Scientist: The target is a VRR-NUC domain-containing protein, or possibly one domain of it: MQKITERYIEEQLVKTVKAHQGLCLKLNSISLTGLPDRLVLLPGGKCAFVEVKRPGEKLRPIQVKRIKQLMQLGFLCYMLDDLTQIVPIIEEVTSSGV

The starting binder is a nanobody, numbered sequentially along its chain: EVQLVESGGGLVQPGGSLRLSCAASGRTSSIYTMAWFRQAPGQEREFVAGINLIIDDTLYADSVRGRFTNSRDNSKNTLYLQMNSLRAEDTAVYYCAASSRPGLAIRPDPGYYDYWGQGTLVTVSS

Computed backbone of the complex, before any changes:
Amino acid sequence: MQKITERYIEEQLVKTVKAHQGLCLKLNSISLTGLPDRLVLLPGGKCAFVEVKRPGEKLRPIQVKRIKQLMQLGFLCYMLDDLTQIVPIIEEVTSSGV
Amino acid sequence: EVQLVESGGGLVQPGGSLRLSCAASGRTSSIYTMAWFRQAPGQEREFVAGINLIIDDTLYADSVRGRFTNSRDNSKNTLYLQMNSLRAEDTAVYYCAASSRPGLAIRPDPGYYDYWGQGTLVTVSS
């Protein structure tokens, strides 16, 4: 059985976000390390940070620190390591702020 | 499927201590968040304490902060609730709950949790 890669999961996230009329932006920051891979933007001003990992891979300590900082600011954060979680994440983000 | 079994409830005097256990079994690798809720007679179920298993973050209800501590034993898939300085108002059925949703924040909303134990009774009385 062929293993699912981080890249494949990330590609499916991007595709699914686009299908839901959203933008899935790659985050690259020289000034701040450990940011999640993606900023997901959805209709209604909804957003979330998503760190993509291959199944079984753990978050690095700097990534955990950054996620805690983002959540303290009130942002939704996710770790995505399973294709079946993509639609549930999008649905939760879309319904946030109710 | 995930099954949760609470234990450790009982009768204790005010000011006393008690430790609850929640043993998780089944497809536990899919669980991101575990929490304790409690329900006194005639009251709605209320959040007590929670832990996100991915980032090891914790959250406590204001009414228990400083008195209750979550901890866990990853080798045994067990969540503990250490309850110190118990008061009469802590009397309730305590439920263990778990969620497979991928959010990293600990949610105090009971509707976020997919799996529930049957509960263990804690009575604080002189």

Where do they meet?

Colleague: The target site combines a strand, Phe75 to Met79, with nearby loops and helices. From the binder's CDR3, Leu104 lies against target Ile67, Met71, Cys77, Tyr78 and Met79, and their backbones hydrogen-bond at Cys77. Binder Pro102 rests on Tyr78, Gln85 and Ile89, and binder Arg107 forms a salt bridge with Glu92. In CDR2, Ile54 meets target Leu59 and Met79, Ile55 meets Val64 and Lys68, and Asp57 also meets Lys68. In CDR1, Tyr32 hydrogen-bonds to target Asp81. All structures and binding effects here are computed estimates, untested by experiment.

Scientist: What does the first step, I55K/D57F/P102L/G103Q, do to predicted affinity?

Colleague: It reduces it sharply, and the binder has no reliable placement. The mutations put a positive charge beside target Lys68 and remove a negative one, which could be unfavorable. With CDR3 changing too, the cause stays uncertain.

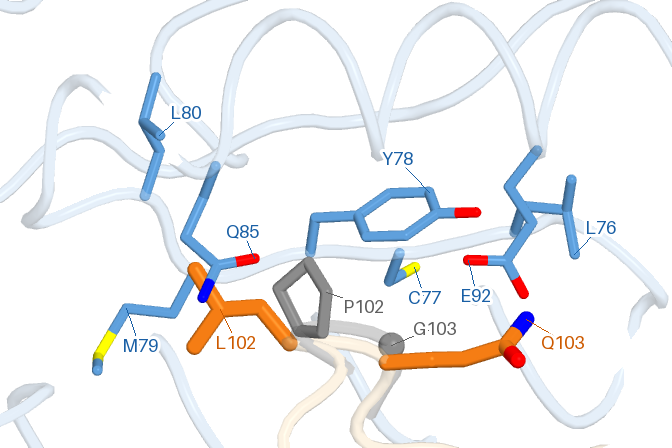
P102L and G103Q overlaid on the earlier pose near target Tyr78, Gln85 and Glu92, with old side chains gray, new ones orange and target residues blue. Dashes in these pictures mark polar contacts in a single prediction; the text goes by what most predictions agree on, which may be fewer bonds.

Scientist: What happens to binding if we go with D56W/S100I/G103F/L104Y?

Colleague: It is predicted to get much weaker, again without a dependable pose. Binder Asp56, Ser100 and Gly103 only graze the target, while Leu104 is closely surrounded. Every replacement is larger, so crowding is plausible, but no single mutation can be blamed.

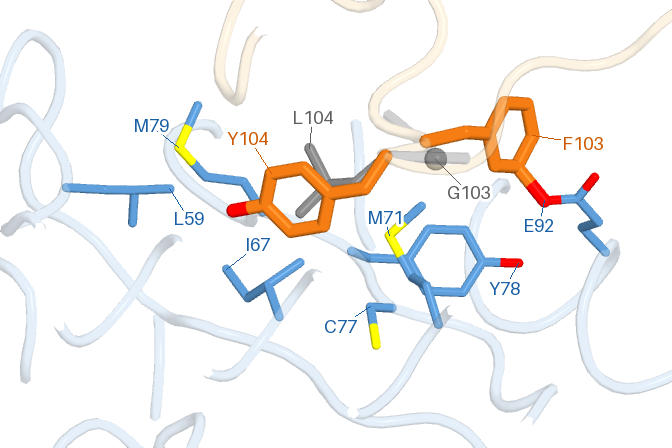
L104Y and G103F near target Ile67, Met71, Cys77 and Tyr78.

Scientist: Does the I54M/D57S/P102L/L104F variant lose affinity?

Colleague: Yes, affinity is predicted to fall. Binder Phe104 keeps leucine's contacts and reaches target Leu59, so a ring can fit there. However, binder Met54 loses Leu59, Ser57 only brushes Lys68, and Leu102 lacks proline's contact with Tyr78. Those losses may together outweigh the gains.

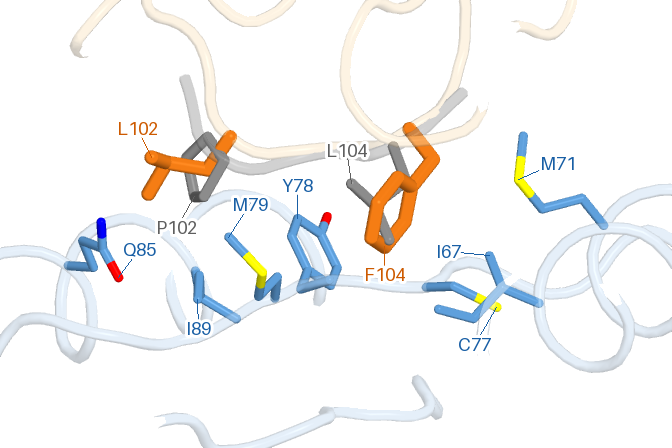
L104F and P102L near target Ile67, Met71, Tyr78 and Ile89.

Scientist: Would ordering I54K/D57V/P102Q/L104A give me a better binder?

Colleague: No, the prediction is a worse binder, in a shifted pose. Binder Ala104 gives up leucine's hydrophobic contacts and the backbone bond to target Cys77, while Gln102 moves over to target Pro88. Binder Lys54 gains a salt bridge to Asp81 and Val57 reaches Met71, apparently too little to compensate.

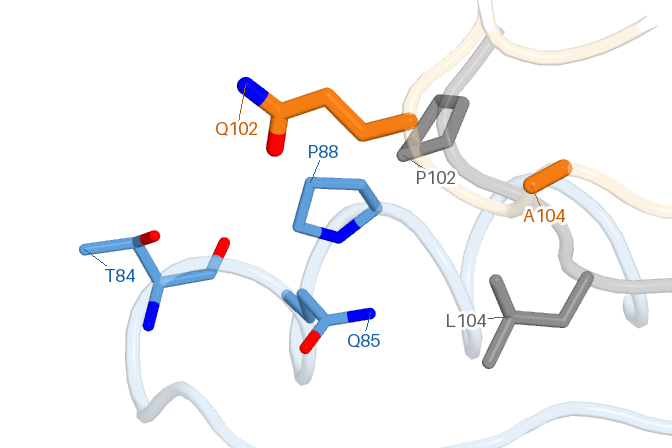
L104A and P102Q near target Thr84, Gln85 and Pro88, with the old binder overlaid on the new pose.

Scientist: Is I54M alone better, worse or the same as the best design so far?

Colleague: About the same, by prediction. Binder Met54 loses target Leu59 but stays against Met79, which suggests the Leu59 contact matters little. We keep the starting design.

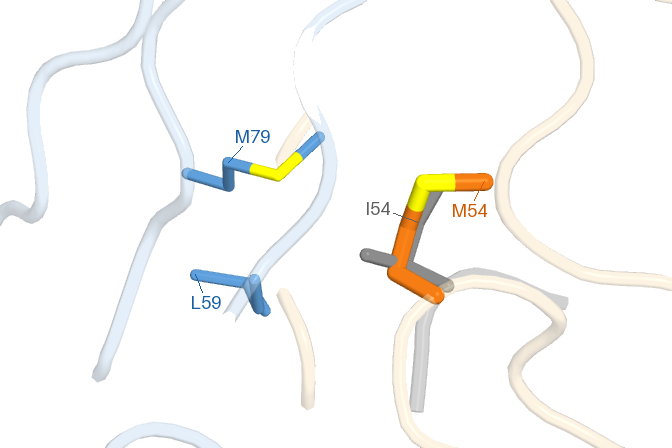
I54M beside target Leu59 and Met79.

Scientist: What does Y32H do to affinity?

Colleague: It leaves predicted affinity about where it is. The shorter histidine in CDR1 loses the hydrogen bond to target Asp81 and just skims Gln85, while binder Ile55 picks up Met71. That exposed bond may be worth little, since water can replace it. The mutation is not kept.

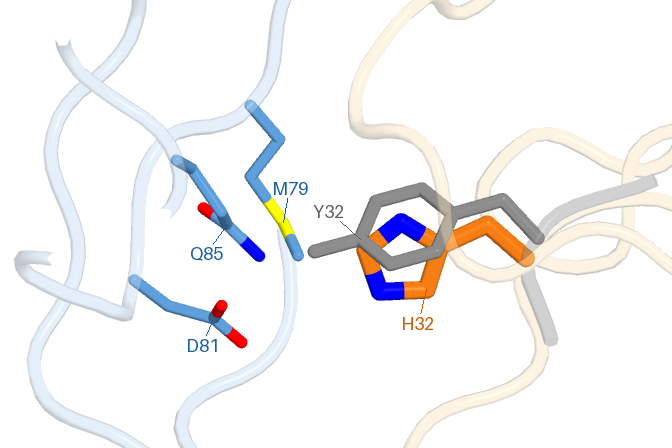
Y32H near target Met79, Asp81 and Gln85.

Scientist: What happens to binding with A105N?

Colleague: Predicted binding improves, making this the best design so far. In CDR3, Ala105 hardly reaches target Met71. Asn105 lies against Met71 and Leu76 and hydrogen-bonds to the backbone of Phe75 and Cys77. Its amide can both donate and accept, which probably suits the strand's exposed edge. Binder Tyr32 also trades Asp81 for bonds to Gln85 and the Met79 backbone.

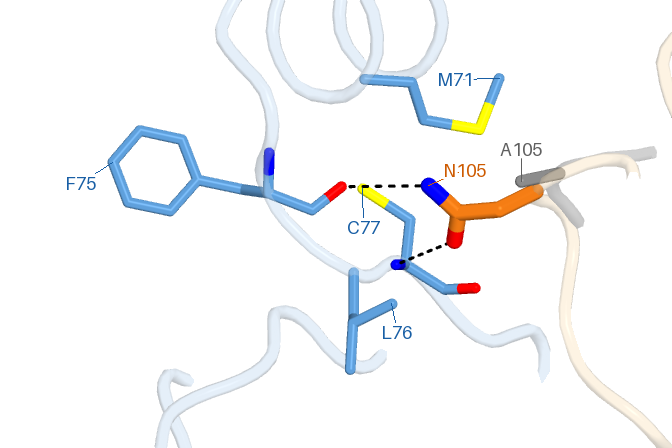
A105N beside target Met71, Phe75, Leu76 and Cys77.

Scientist: Does adding L104K lose affinity?

Colleague: Yes, the predicted loss is large, and no convincing pose remains. Binder Leu104 sits among target Ile67, Cys77, Tyr78 and Met79. Lysine would bring a charge into that largely nonpolar patch, where shedding water is probably costly.

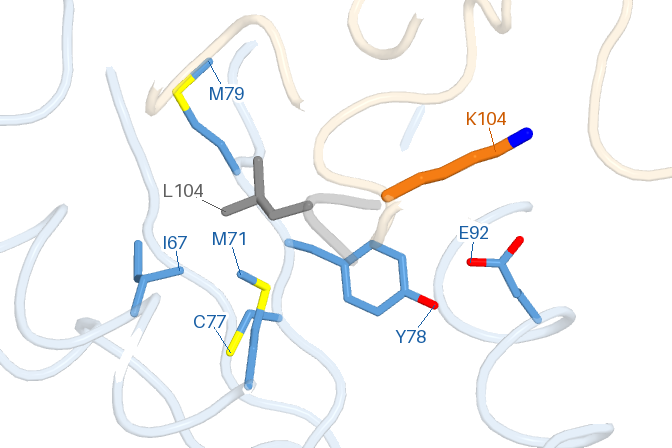
L104K overlaid on the earlier pose among target Ile67, Cys77, Tyr78 and Met79.

Scientist: Would Y32L/I54L/L104N/R107Y give me a better binder?

Colleague: No, a far worse one is predicted, with no trustworthy placement. The binder gives up Tyr32's hydroxyl and the Arg107 charge that pairs with target Glu92, and Asn104 offers a polar amide to the hydrophobic patch. The last echoes the lysine result, though these effects can't be separated.

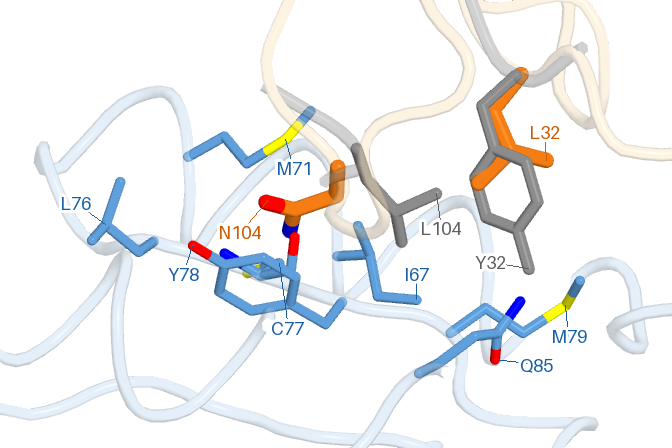
L104N and Y32L overlaid on the earlier pose near target Ile67, Cys77, Met79 and Gln85.

Scientist: Is D57V/G103E/L104R/Y112G better, worse or the same as the best design so far?

Colleague: Much worse in the prediction, and the pose moves. Binder Arg104 leaves the hydrophobic patch for a salt bridge with target Asp81, losing the Cys77 backbone bond. Binder Glu103 lands close to target Glu92, where like charges could repel. Val57 still meets Lys68, and Gly112 has no lasting contact. The new salt bridge seems a poor substitute for leucine's fit.

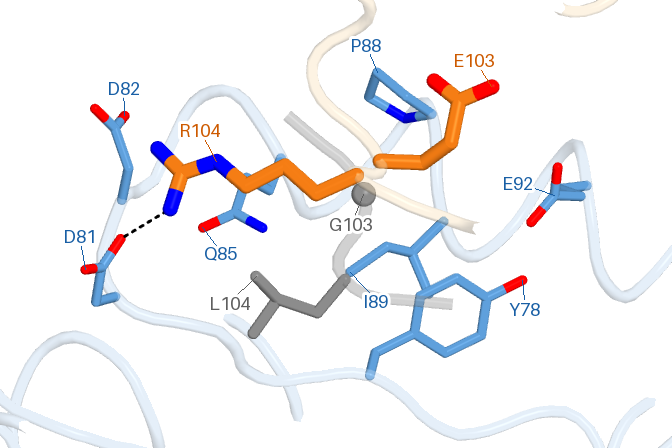
L104R and G103E near target Asp81, Gln85 and Glu92, with the old binder overlaid on the new pose.

Scientist: What does R101K/P102L do to affinity?

Colleague: It raises predicted affinity, so both mutations join A105N. Binder Lys101 settles against target Glu92, which arginine only brushed. Leu102 keeps proline's contacts with Tyr78, Gln85 and Ile89, and the backbones of binder residues 102 and 103 now hydrogen-bond to Glu92. Unlike proline, leucine has a backbone NH to donate, which may explain part of the gain. P102L also appears in earlier unsuccessful combinations, so its partners evidently matter.

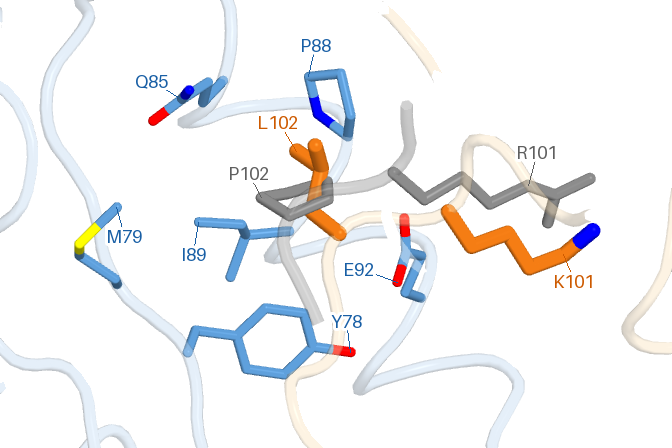
P102L and R101K near target Tyr78, Gln85, Ile89 and Glu92.

Scientist: What happens to binding if we then go with L102T?

Colleague: It gets weaker in the model, so leucine stays. Binder Thr102 keeps target Gln85 but loses Tyr78 and Ile89, and both backbone bonds to Glu92 disappear, although binder Arg107 regains its salt bridge. Threonine has an NH too, so leucine's nonpolar reach probably helps hold the loop in place.

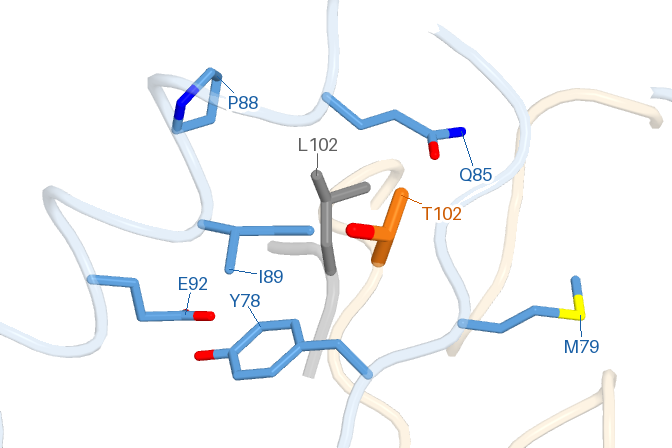
L102T near target Tyr78, Gln85, Ile89 and Glu92.

Scientist: Does N52R/I54R/G103A/I106V lose affinity?

Colleague: No, it is predicted to gain affinity, and becomes the best design so far. Binder Arg52 reaches target Met71, where asparagine had no steady contact. Arg54 keeps the Met79 contact, adding a hydrogen bond to its backbone and a salt bridge to Asp81. Binder Ala103 sets its methyl against Tyr78 and retains the Glu92 bond, while position 106 stays clear of the target. The credit belongs to the set.

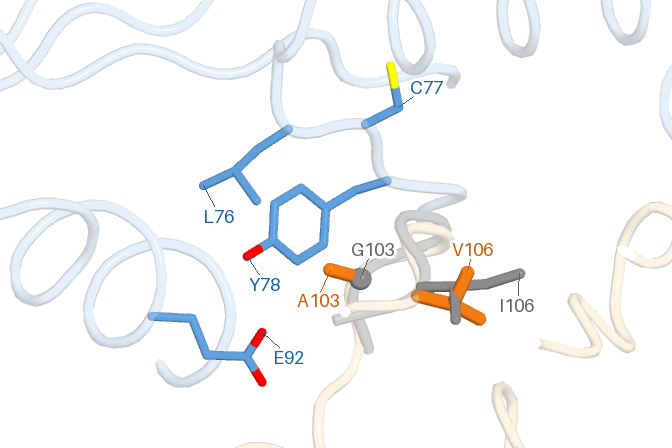
G103A and I106V near target Leu76, Cys77, Tyr78 and Glu92.

Scientist: Would ordering D57P/L102Y give me a better binder?

Colleague: No, the prediction is far worse. Binder Tyr102 keeps leucine's contacts and adds target Pro88. Binder Pro57 still touches Lys68 but cannot form the salt bridge that Asp57 now makes, and neighboring Ile55 loses Val64 and Lys68. The contacts point toward trouble in CDR2, though this pair alone can't establish that.

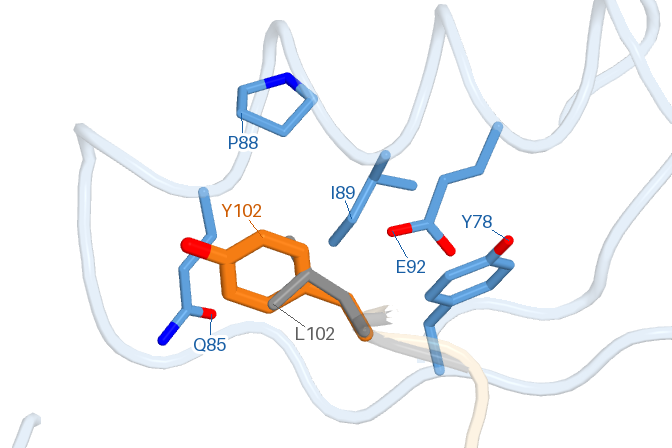
L102Y near target Tyr78, Gln85, Pro88, Ile89 and Glu92.

Scientist: Is R54I/S100T better, worse or the same as the best design so far?

Colleague: Predicted binding is about the same, so neither mutation is kept. Binder Ile54 still meets target Met79 but lacks arginine's hydrogen bond and salt bridge. Thr100, like serine, only skims Glu92. Unless threonine is compensating, Arg54's polar contacts add little, and the earlier gain may come from its companion mutations.

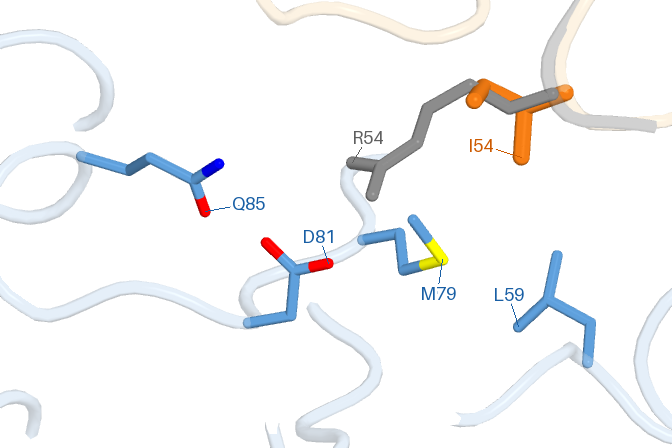
R54I near target Leu59, Met79, Asp81 and Gln85.

Scientist: What does D57P do to affinity by itself?

Colleague: It greatly reduces predicted affinity. The salt bridge to target Lys68 goes, binder Ile55 also loses Lys68, and binder Tyr32 loses its bond to Gln85. Lost charge, proline's backbone restriction or both could be responsible. This mutation is enough to account for the D57P/L102Y result, leaving the tyrosine's own effect unresolved.

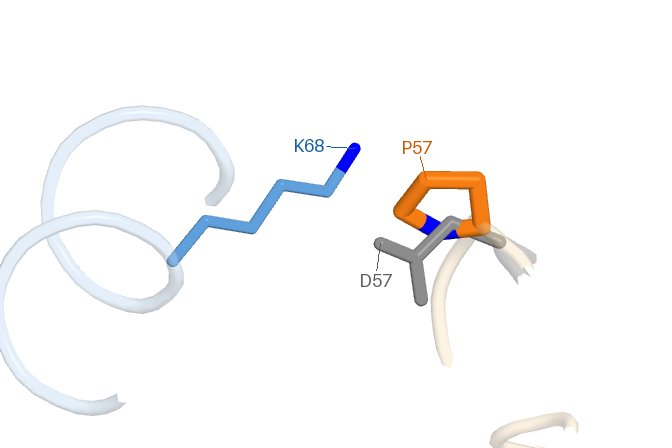
D57P beside target Lys68.

Scientist: Which design comes out best overall?

Colleague: The one carrying N52R/I54R/R101K/P102L/G103A/A105N/I106V. It is predicted to bind far better than the start, with a confidently modeled interface: EVQLVESGGGLVQPGGSLRLSCAASGRTSSIYTMAWFRQAPGQEREFVAGIRLRIDDTLYADSVRGRFTNSRDNSKNTLYLQMNSLRAEDTAVYYCAASSKLALNVRPDPGYYDYWGQGTLVTVSS

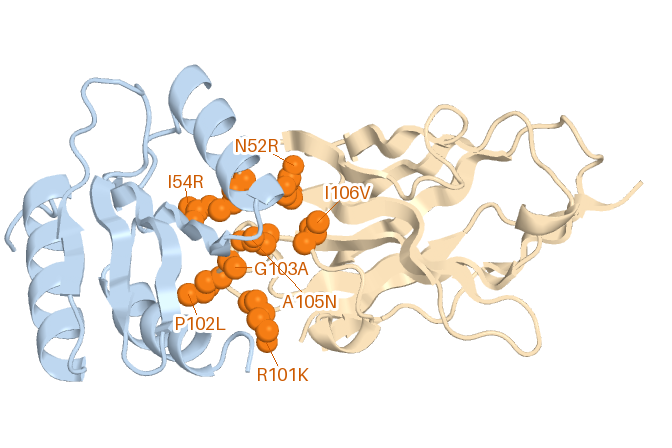
The whole final complex, with the target pale blue, the binder pale orange and side chains that differ from the start as orange spheres.

Scientist: So what does this target want from a binder?

Colleague: The predictions favor a CDR3 fitted along the target strand. Binder position 104 suits leucine, nestled among Ile67, Tyr78 and Met79 with its backbone bonded to Cys77. Asparagine at 105 bonds to the strand's backbone and is the clearest gain from a single mutation. Position 102 favors a nonpolar side chain long enough to reach Tyr78 and Ile89. With Lys101 and a small residue at 103, it presents the loop's backbone to target Glu92.

In CDR2, the predictions favor keeping Ile55 against target Val64 and Lys68, and Asp57 paired with Lys68. Position 54 is more forgiving, with isoleucine, methionine and arginine all reaching Met79. Avoid lysine at 104, threonine at 102 and proline at 57. Other polar or very small residues at 104, and large or acidic ones at 103, also look unfavorable, though that evidence comes only from combined mutations.